# Editing a nanobody against a CENP-V/GFA domain-containing protein

The target is a CENP-V/GFA domain-containing protein from Rhodobacterales: MIEGHCDCGGVAVRLAKAPNRINACPCGYCRQIGAQWSYFKPANVTVTGQTHGYTRAAHRIDFRRCATCGTLICWQPRGGDMSVMGVHMLLFPEKLRAGIPLTGDPLWDGAK

The starting nanobody, numbered sequentially along its chain: QVQLQESGGGLVQTGGSLRLSCKASGRTLFLAIMAWSRQAPGKQREFVASIFVGDGDTYYSGSVKGRFTVSRDNAKETVYLQMNDLKPEDSAVYYCAAGGYWETDPEDLDYDYWGRGTQVTVSS

Structure prediction before any mutation:
């Protein structure tokens, strides 16, 4: 079981599987917040604790942060039939992330 | 809501070549991987090749490595499979697949979207 958490410990994320890539999305918003995403089936991700959401631009994505400390947690699709979610990989220990390729793929910018 | 449509299958002699195409349409924004699989009569579907959309990294099964090449045309949202030095054991229905997950082992064939398939038949 792969687990990460926010700074205050109030939100935890468990992954059923390790990702094979991490994306440092180059869009303006993701650059400002330092996001590093991997993408998962929602069924393989468990998020516990209180979060609040932020949606931008075309309102296709709901970015979730810890309700207490504000740590970036994940994004989830808003409405529709999207069957994928993003998880902020810096929630997890560096040992887990070591050796996983880091990319800068702009195709994951929900603003467009 | 992604539709995948394969083309380019047919009958070819041993040693010949074919190029398959797969066009993606619909809500393709979140596709991260496009892949080819194949299934021969009486056998399980097996992984052939995949390509990551962003960085263009490619993966191949051992049985096709060195003979097949997967590539992608981002402008046309199309992935290709160039098949060279074809053998009778390459005969199968070839399926295009795509998904948005980066946890998927390419060989798992765990993709959300699948095409209808295109028949490739390699004669002796």

Every structure and every effect on binding described here is predicted by computation, not measured.

## Y101F/D108F

The first candidate, Y101F/D108F, is predicted to weaken binding. In the starting design, CDR3 Tyr101 lies against the target's Phe40, Lys41 and Val84 and hydrogen-bonds to Ser83, while binder Asp108 has no lasting contact. The candidate cannot be placed reliably. Losing the tyrosine hydroxyl may matter, but neither edit is tested alone.

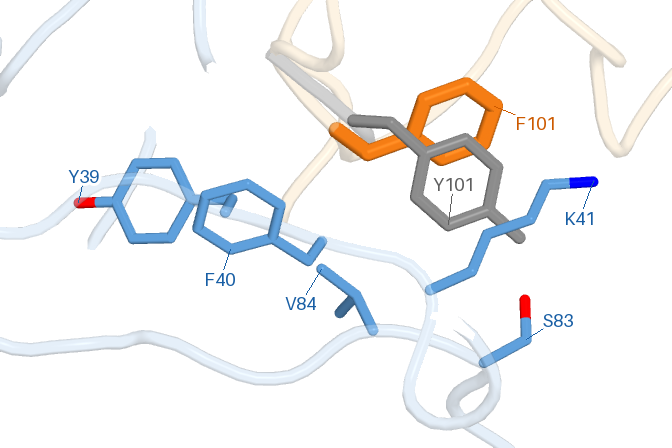
Y101F near target Phe40, Lys41, Ser83 and Val84, with the old side chain gray, the new one orange and target residues blue. Only one of the repeated predictions is pictured each time, with dashes for its possible hydrogen bonds; some don't hold up in repeat predictions, and the text doesn't count them.

## G100R

G100R gives a predicted loss. Gly100 in CDR3 only grazes the target's Tyr39, Val84 and Trp108, and the candidate's placement is uncertain. A long, charged side chain may not fit beside this largely hydrophobic patch.

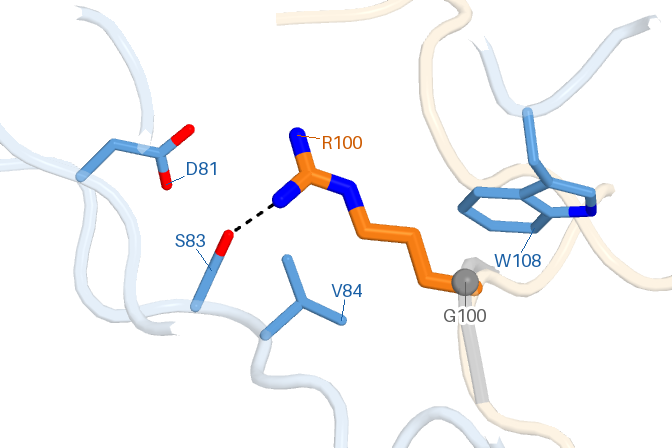
G100R with target Asp81, Ser83, Val84 and Trp108.

## F52L/G54Q

With F52L/G54Q, predicted affinity falls. In CDR2, Phe52 rests on the target's Asn20 and Arg21, and the Gly54 backbone hydrogen-bonds to target Asp105. No dependable complex emerges, so either the lost ring or the added bulk could be responsible.

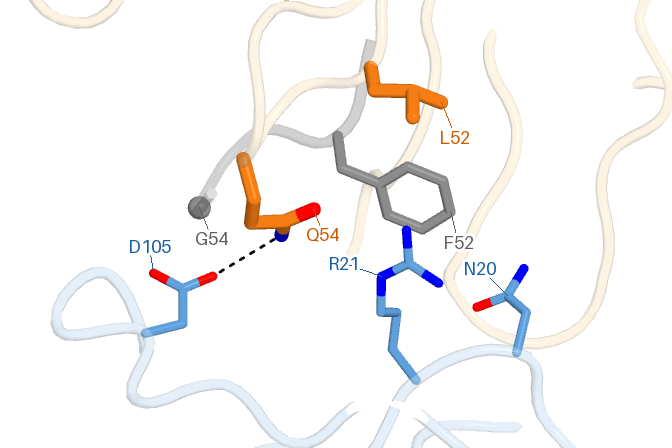
F52L/G54Q with target Asn20, Arg21 and Asp105.

## L31Y/E103D

L31Y/E103D is predicted to strengthen binding. In CDR1, Leu31 merely brushes the target's Trp108, whereas Tyr31 reaches target Tyr39, Trp75 and Val84, a surface suited to an aromatic ring. In CDR3, the shorter Asp103 keeps glutamate's contacts with target Lys17 and Phe40 and its hydrogen bond to Asn44. It trades a bond to the Lys41 backbone for one from its own backbone to Lys17.

Binder Asp112 also gains a salt bridge with target Lys41, while binder Gly54 loses its hydrogen bond. The two edits cannot be credited separately, and both enter the working design.

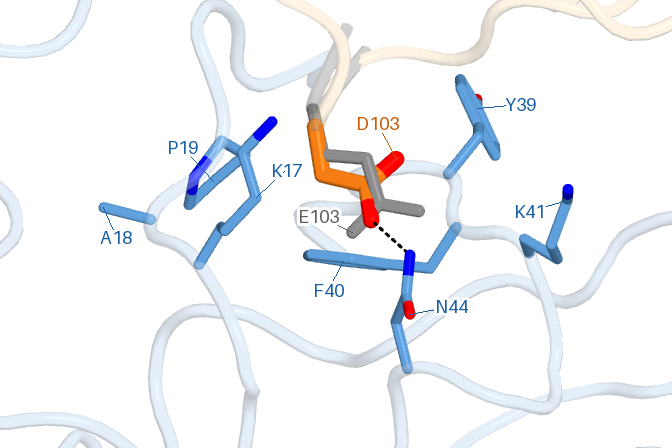
E103D with target Lys17, Phe40, Lys41 and Asn44.

## Y101L/D103T

Y101L/D103T brings a large predicted loss. It removes both the CDR3 ring that bonds to the target's Ser83 and the carboxylate beside target Asn44. The resulting complex is too uncertain to interpret, but disturbing both sites together plausibly explains the size of the drop.

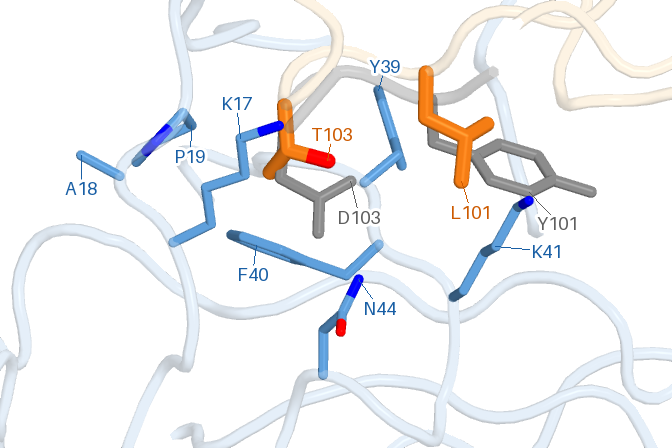
Y101L/D103T with target Lys17, Tyr39, Phe40, Lys41 and Asn44.

## D112K

D112K is predicted to be deleterious. CDR3 Asp112 forms a salt bridge with the target's Lys41, whereas the new lysine only skims target Asp81 and Ser83. Placing a positive charge near Lys41 probably hurts, beyond simply removing the bridge.

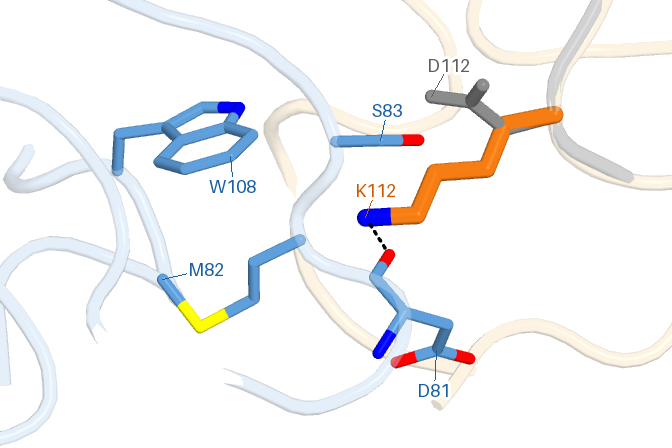
D112K with target Asp81, Met82 and Ser83, the old binder overlaid on the new pose.

## Y31I/Y101R

Predicted binding is weaker with Y31I/Y101R. The binder gives up the CDR1 ring against the target's Tyr39, Trp75 and Val84, and the CDR3 ring against Phe40 and Lys41. Arginine might be repelled by Lys41, though no trustworthy placement is available to check this.

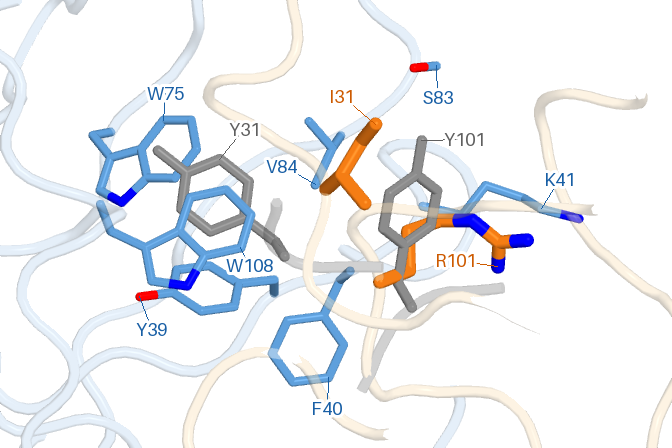
Y31I/Y101R with target Tyr39, Phe40, Lys41, Trp75 and Val84.

## V53L

V53L lowers predicted affinity. In the working design, CDR2 Val53 makes no persistent contact with the target, and neither does leucine in its place. The contacts do not explain this result.

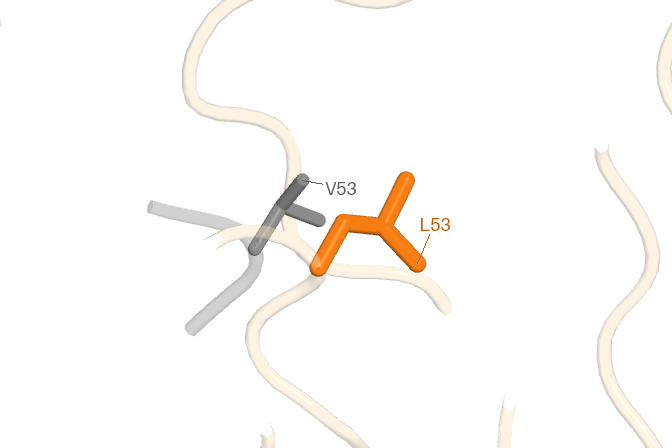
V53L, with no target residue near enough to be drawn.

## Y31A/G54D

Y31A/G54D results in a predicted loss, and the nanobody binds in a different modelled orientation. In CDR1, Ala31 gives up tyrosine's hydrophobic contacts and bonds through its backbone to the target's Arg21. In CDR2, where glycine scarcely met the target, Asp54 bonds to target Asn20, touches Tyr39 and forms a salt bridge with Arg21. Attractive new contacts evidently need not make up for a lost arrangement.

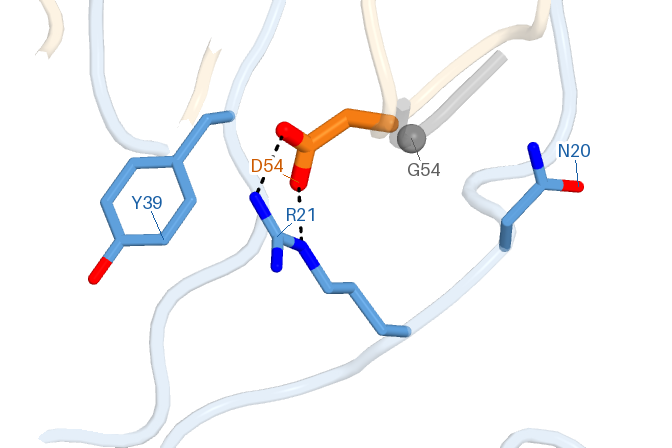
G54D with target Asn20, Arg21 and Tyr39, the old binder overlaid on the new pose.

## F52Y/W102Y

F52Y/W102Y yields a predicted gain. In CDR2, Tyr52 keeps a ring against the target's Arg21 and adds a hydrogen bond to Asn20, as its hydroxyl allows. In CDR3, Tyr102 preserves tryptophan's backbone bonds to target Asn20 and Tyr39 and its contacts with Arg21 and Ile22, while touching Ser38 instead of Asn23.

Binder Phe30 also picks up target Trp75, and binder Tyr101 picks up target Tyr39. Either edit could drive the gain, and the working design takes both.

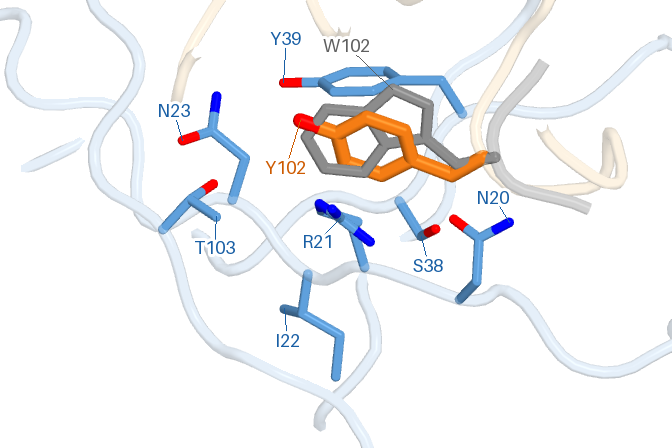
W102Y with target Asn20, Arg21, Ile22, Ser38 and Tyr39.

## Y102M

Predicted affinity falls with Y102M. Methionine keeps the CDR3 backbone pairing with the target's Asn20 and Tyr39, but loses the Ile22 contact and a further bond to Asn20. Binder Tyr101 also slips off target Tyr39. A rigid ring seems to fill this site better than a flexible chain.

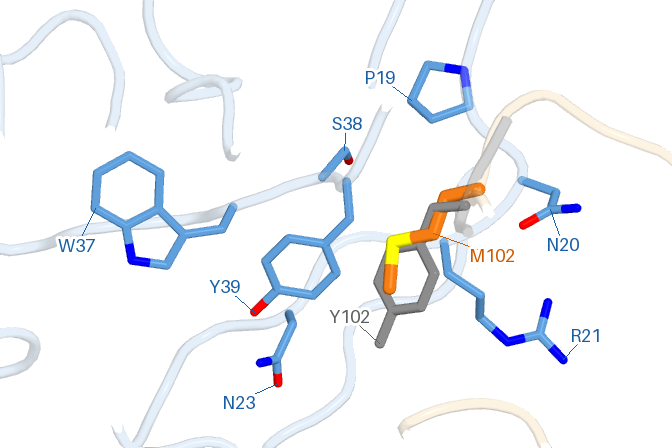
Y102M with target Asn20, Arg21, Ser38 and Tyr39.

## F30S/D112G

F30S/D112G is predicted to be roughly neutral. In CDR1, Phe30 covers the target's Trp75, Val84 and Trp108, whereas Ser30 touches Leu107 and bonds to its backbone. In CDR3, Gly112 abandons the salt bridge with target Lys41.

Other changes may compensate: binder Asp105 pairs with target Lys17, binder Asp110 settles against target Lys41, and binder Arg27 no longer sits near the like-charged target Arg60. The working design is unchanged.

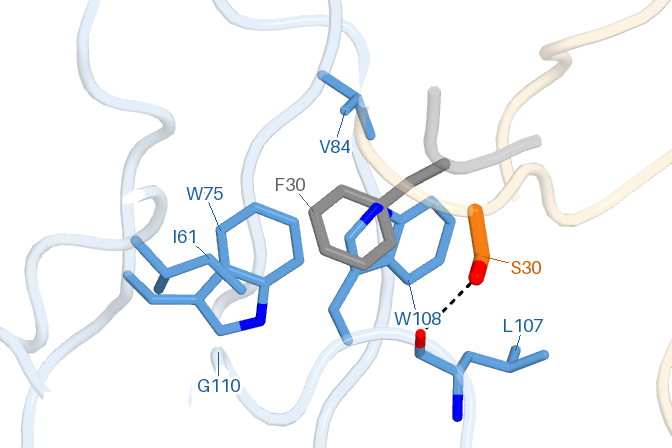
F30S with target Trp75, Val84, Leu107 and Trp108.

## Y52Q/Y101L

Y52Q/Y101L is predicted to weaken binding. CDR2 Gln52 still touches the target's Arg21 but loses the bond to Asn20. CDR3 Leu101 lies among target Tyr39, Phe40, Lys41 and Val84 but no longer bonds to Ser83. Both positions keep their packing and lose hydrogen bonds, which suggests that filling the space is not enough.

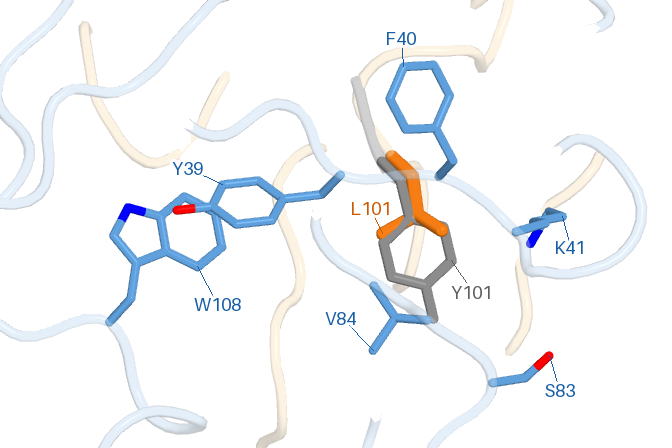
Y101L with target Tyr39, Phe40, Lys41, Ser83 and Val84.

## D55E/Y101W

D55E/Y101W leaves predicted affinity about the same. CDR2 Glu55 retains the salt bridge with the target's Arg21 but approaches the like-charged target Asp105. CDR3 Trp101 adds contact with target Phe40 and keeps the bond to the Ser83 backbone, though not the one to its side chain. Tryptophan, another aromatic hydrogen-bond donor, appears tolerated, but neither edit is carried forward.

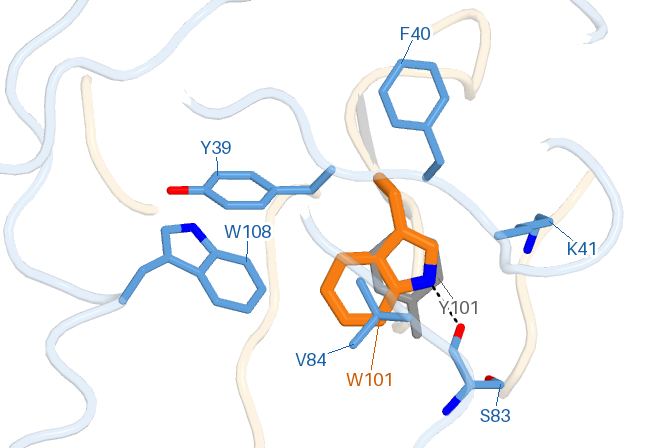
Y101W with target Tyr39, Phe40, Lys41, Ser83 and Val84.

## L29K/D103I

With L29K/D103I, predicted binding is far weaker, and the complex cannot be modelled with any certainty. CDR1 Leu29 has only glancing contact with the target, whereas CDR3 Asp103 bonds to target Lys17, Tyr39, Lys41 and Asn44. Isoleucine's side chain cannot hydrogen-bond, making it the likelier cause, although the lysine may contribute.

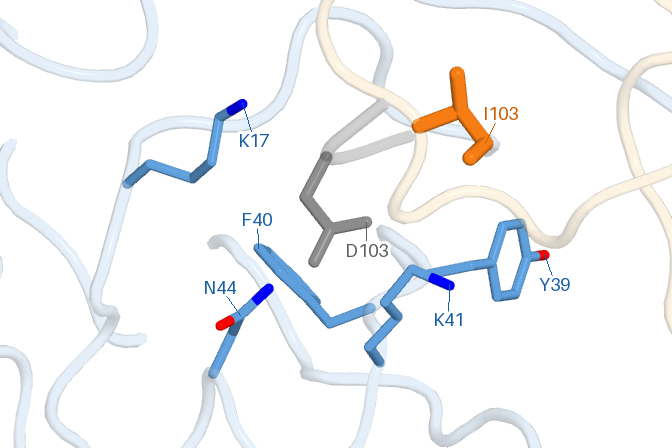
D103I with target Lys17, Phe40, Lys41 and Asn44, the variant overlaid on the earlier design's pose.

## A32V

A32V produces a large predicted gain. In CDR1, Ala32 touches the target's Trp108, while Val32 rests against Tyr39. The slightly larger, branched side chain probably fits this hydrophobic surface more snugly.

Binder Asp112 also gains a hydrogen bond to target Ser83. Meanwhile binder Tyr101, Asp103 and Thr104 lose contacts with target Tyr39, Lys17 and Asn20, respectively, so fit seems to matter more than the number of contacts. Val32 joins the working design.

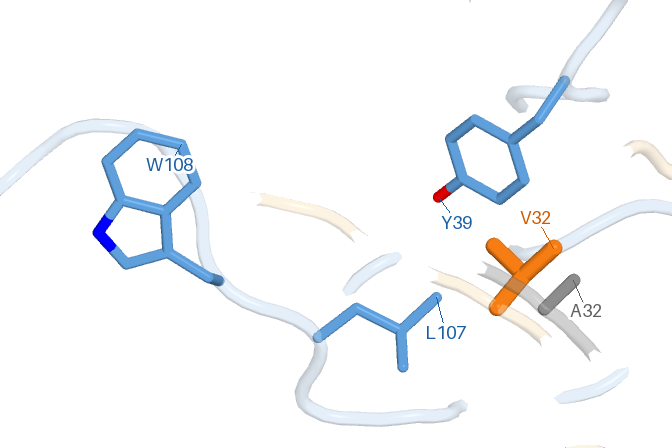
A32V with target Tyr39, Leu107 and Trp108.

## R27V/Y52E

R27V/Y52E is predicted to be strongly deleterious. In CDR1, valine removes Arg27's salt bridge with the target's Asp81, along with its closeness to Arg60. In CDR2, Glu52 swaps tyrosine's ring contact and Asn20 bond for a salt bridge with target Arg21. The binder shifts, and its Phe30 loses target Tyr39, Val84 and Leu107. The new bridge apparently cannot offset these losses.

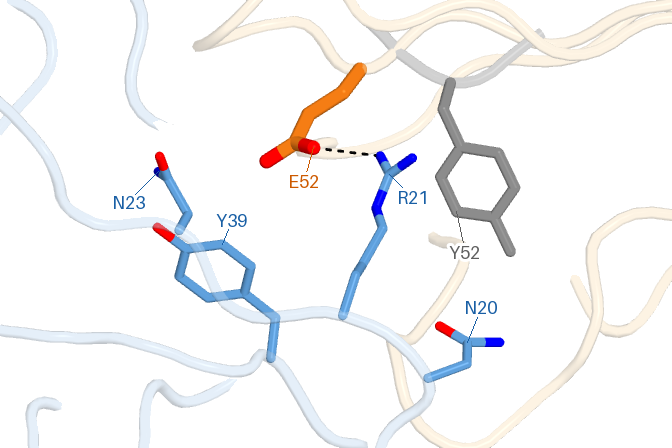
Y52E with target Asn20, Arg21 and Tyr39.

## The final design

The best design carries L31Y/A32V/F52Y/W102Y/E103D: QVQLQESGGGLVQTGGSLRLSCKASGRTLFYVIMAWSRQAPGKQREFVASIYVGDGDTYYSGSVKGRFTVSRDNAKETVYLQMNDLKPEDSAVYYCAAGGYYDTDPEDLDYDYWGRGTQVTVSS

Its interface is modelled with confidence, and its predicted binding is far stronger than that of the starting nanobody.

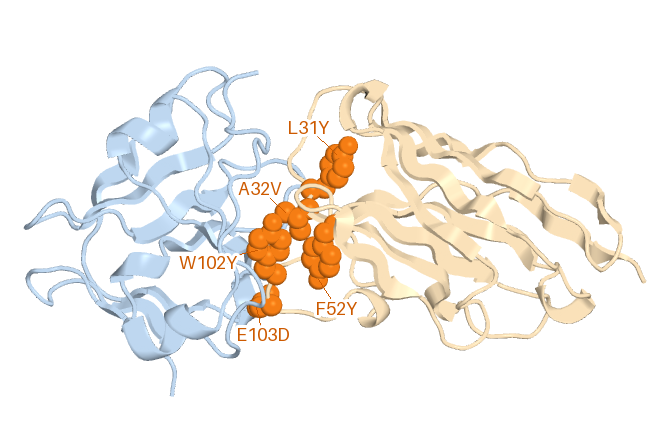
The final complex, with the target pale blue, the binder pale orange and the side chains that differ from the start as orange spheres.

## What this target wants from a binder

The predictions favor a CDR3 anchored at positions 101 to 103. Position 101 suits an aromatic hydrogen-bond donor that lies by the target's Phe40, Lys41 and Val84 and reaches Ser83. Position 102 suits a ring, with its backbone paired to target Asn20 and Tyr39. Position 103 suits an acidic side chain beside target Asn44.

In CDR1, the clearest single preference is valine at 32, against target Tyr39. Binder Phe30 covers the hydrophobic patch around target Trp75, Val84 and Trp108, though it can be replaced in one paired edit. Tyrosine at 31 appears in a favorable pair but is not a main contact in the final complex.

Around this core, binder Tyr52 meets target Asn20 and Arg21. Salt bridges join binder Asp55 and Asp57 to target Arg21, binder Asp110 to target Lys41, and binder Arg27 to target Asp81.

The predictions disfavor arginine at binder position 100, lysine at 112, leucine at 53 and methionine at 102. On the less certain evidence of paired edits, they also argue against losing the rings at 31, 52 and 101 or the carboxylate at 103.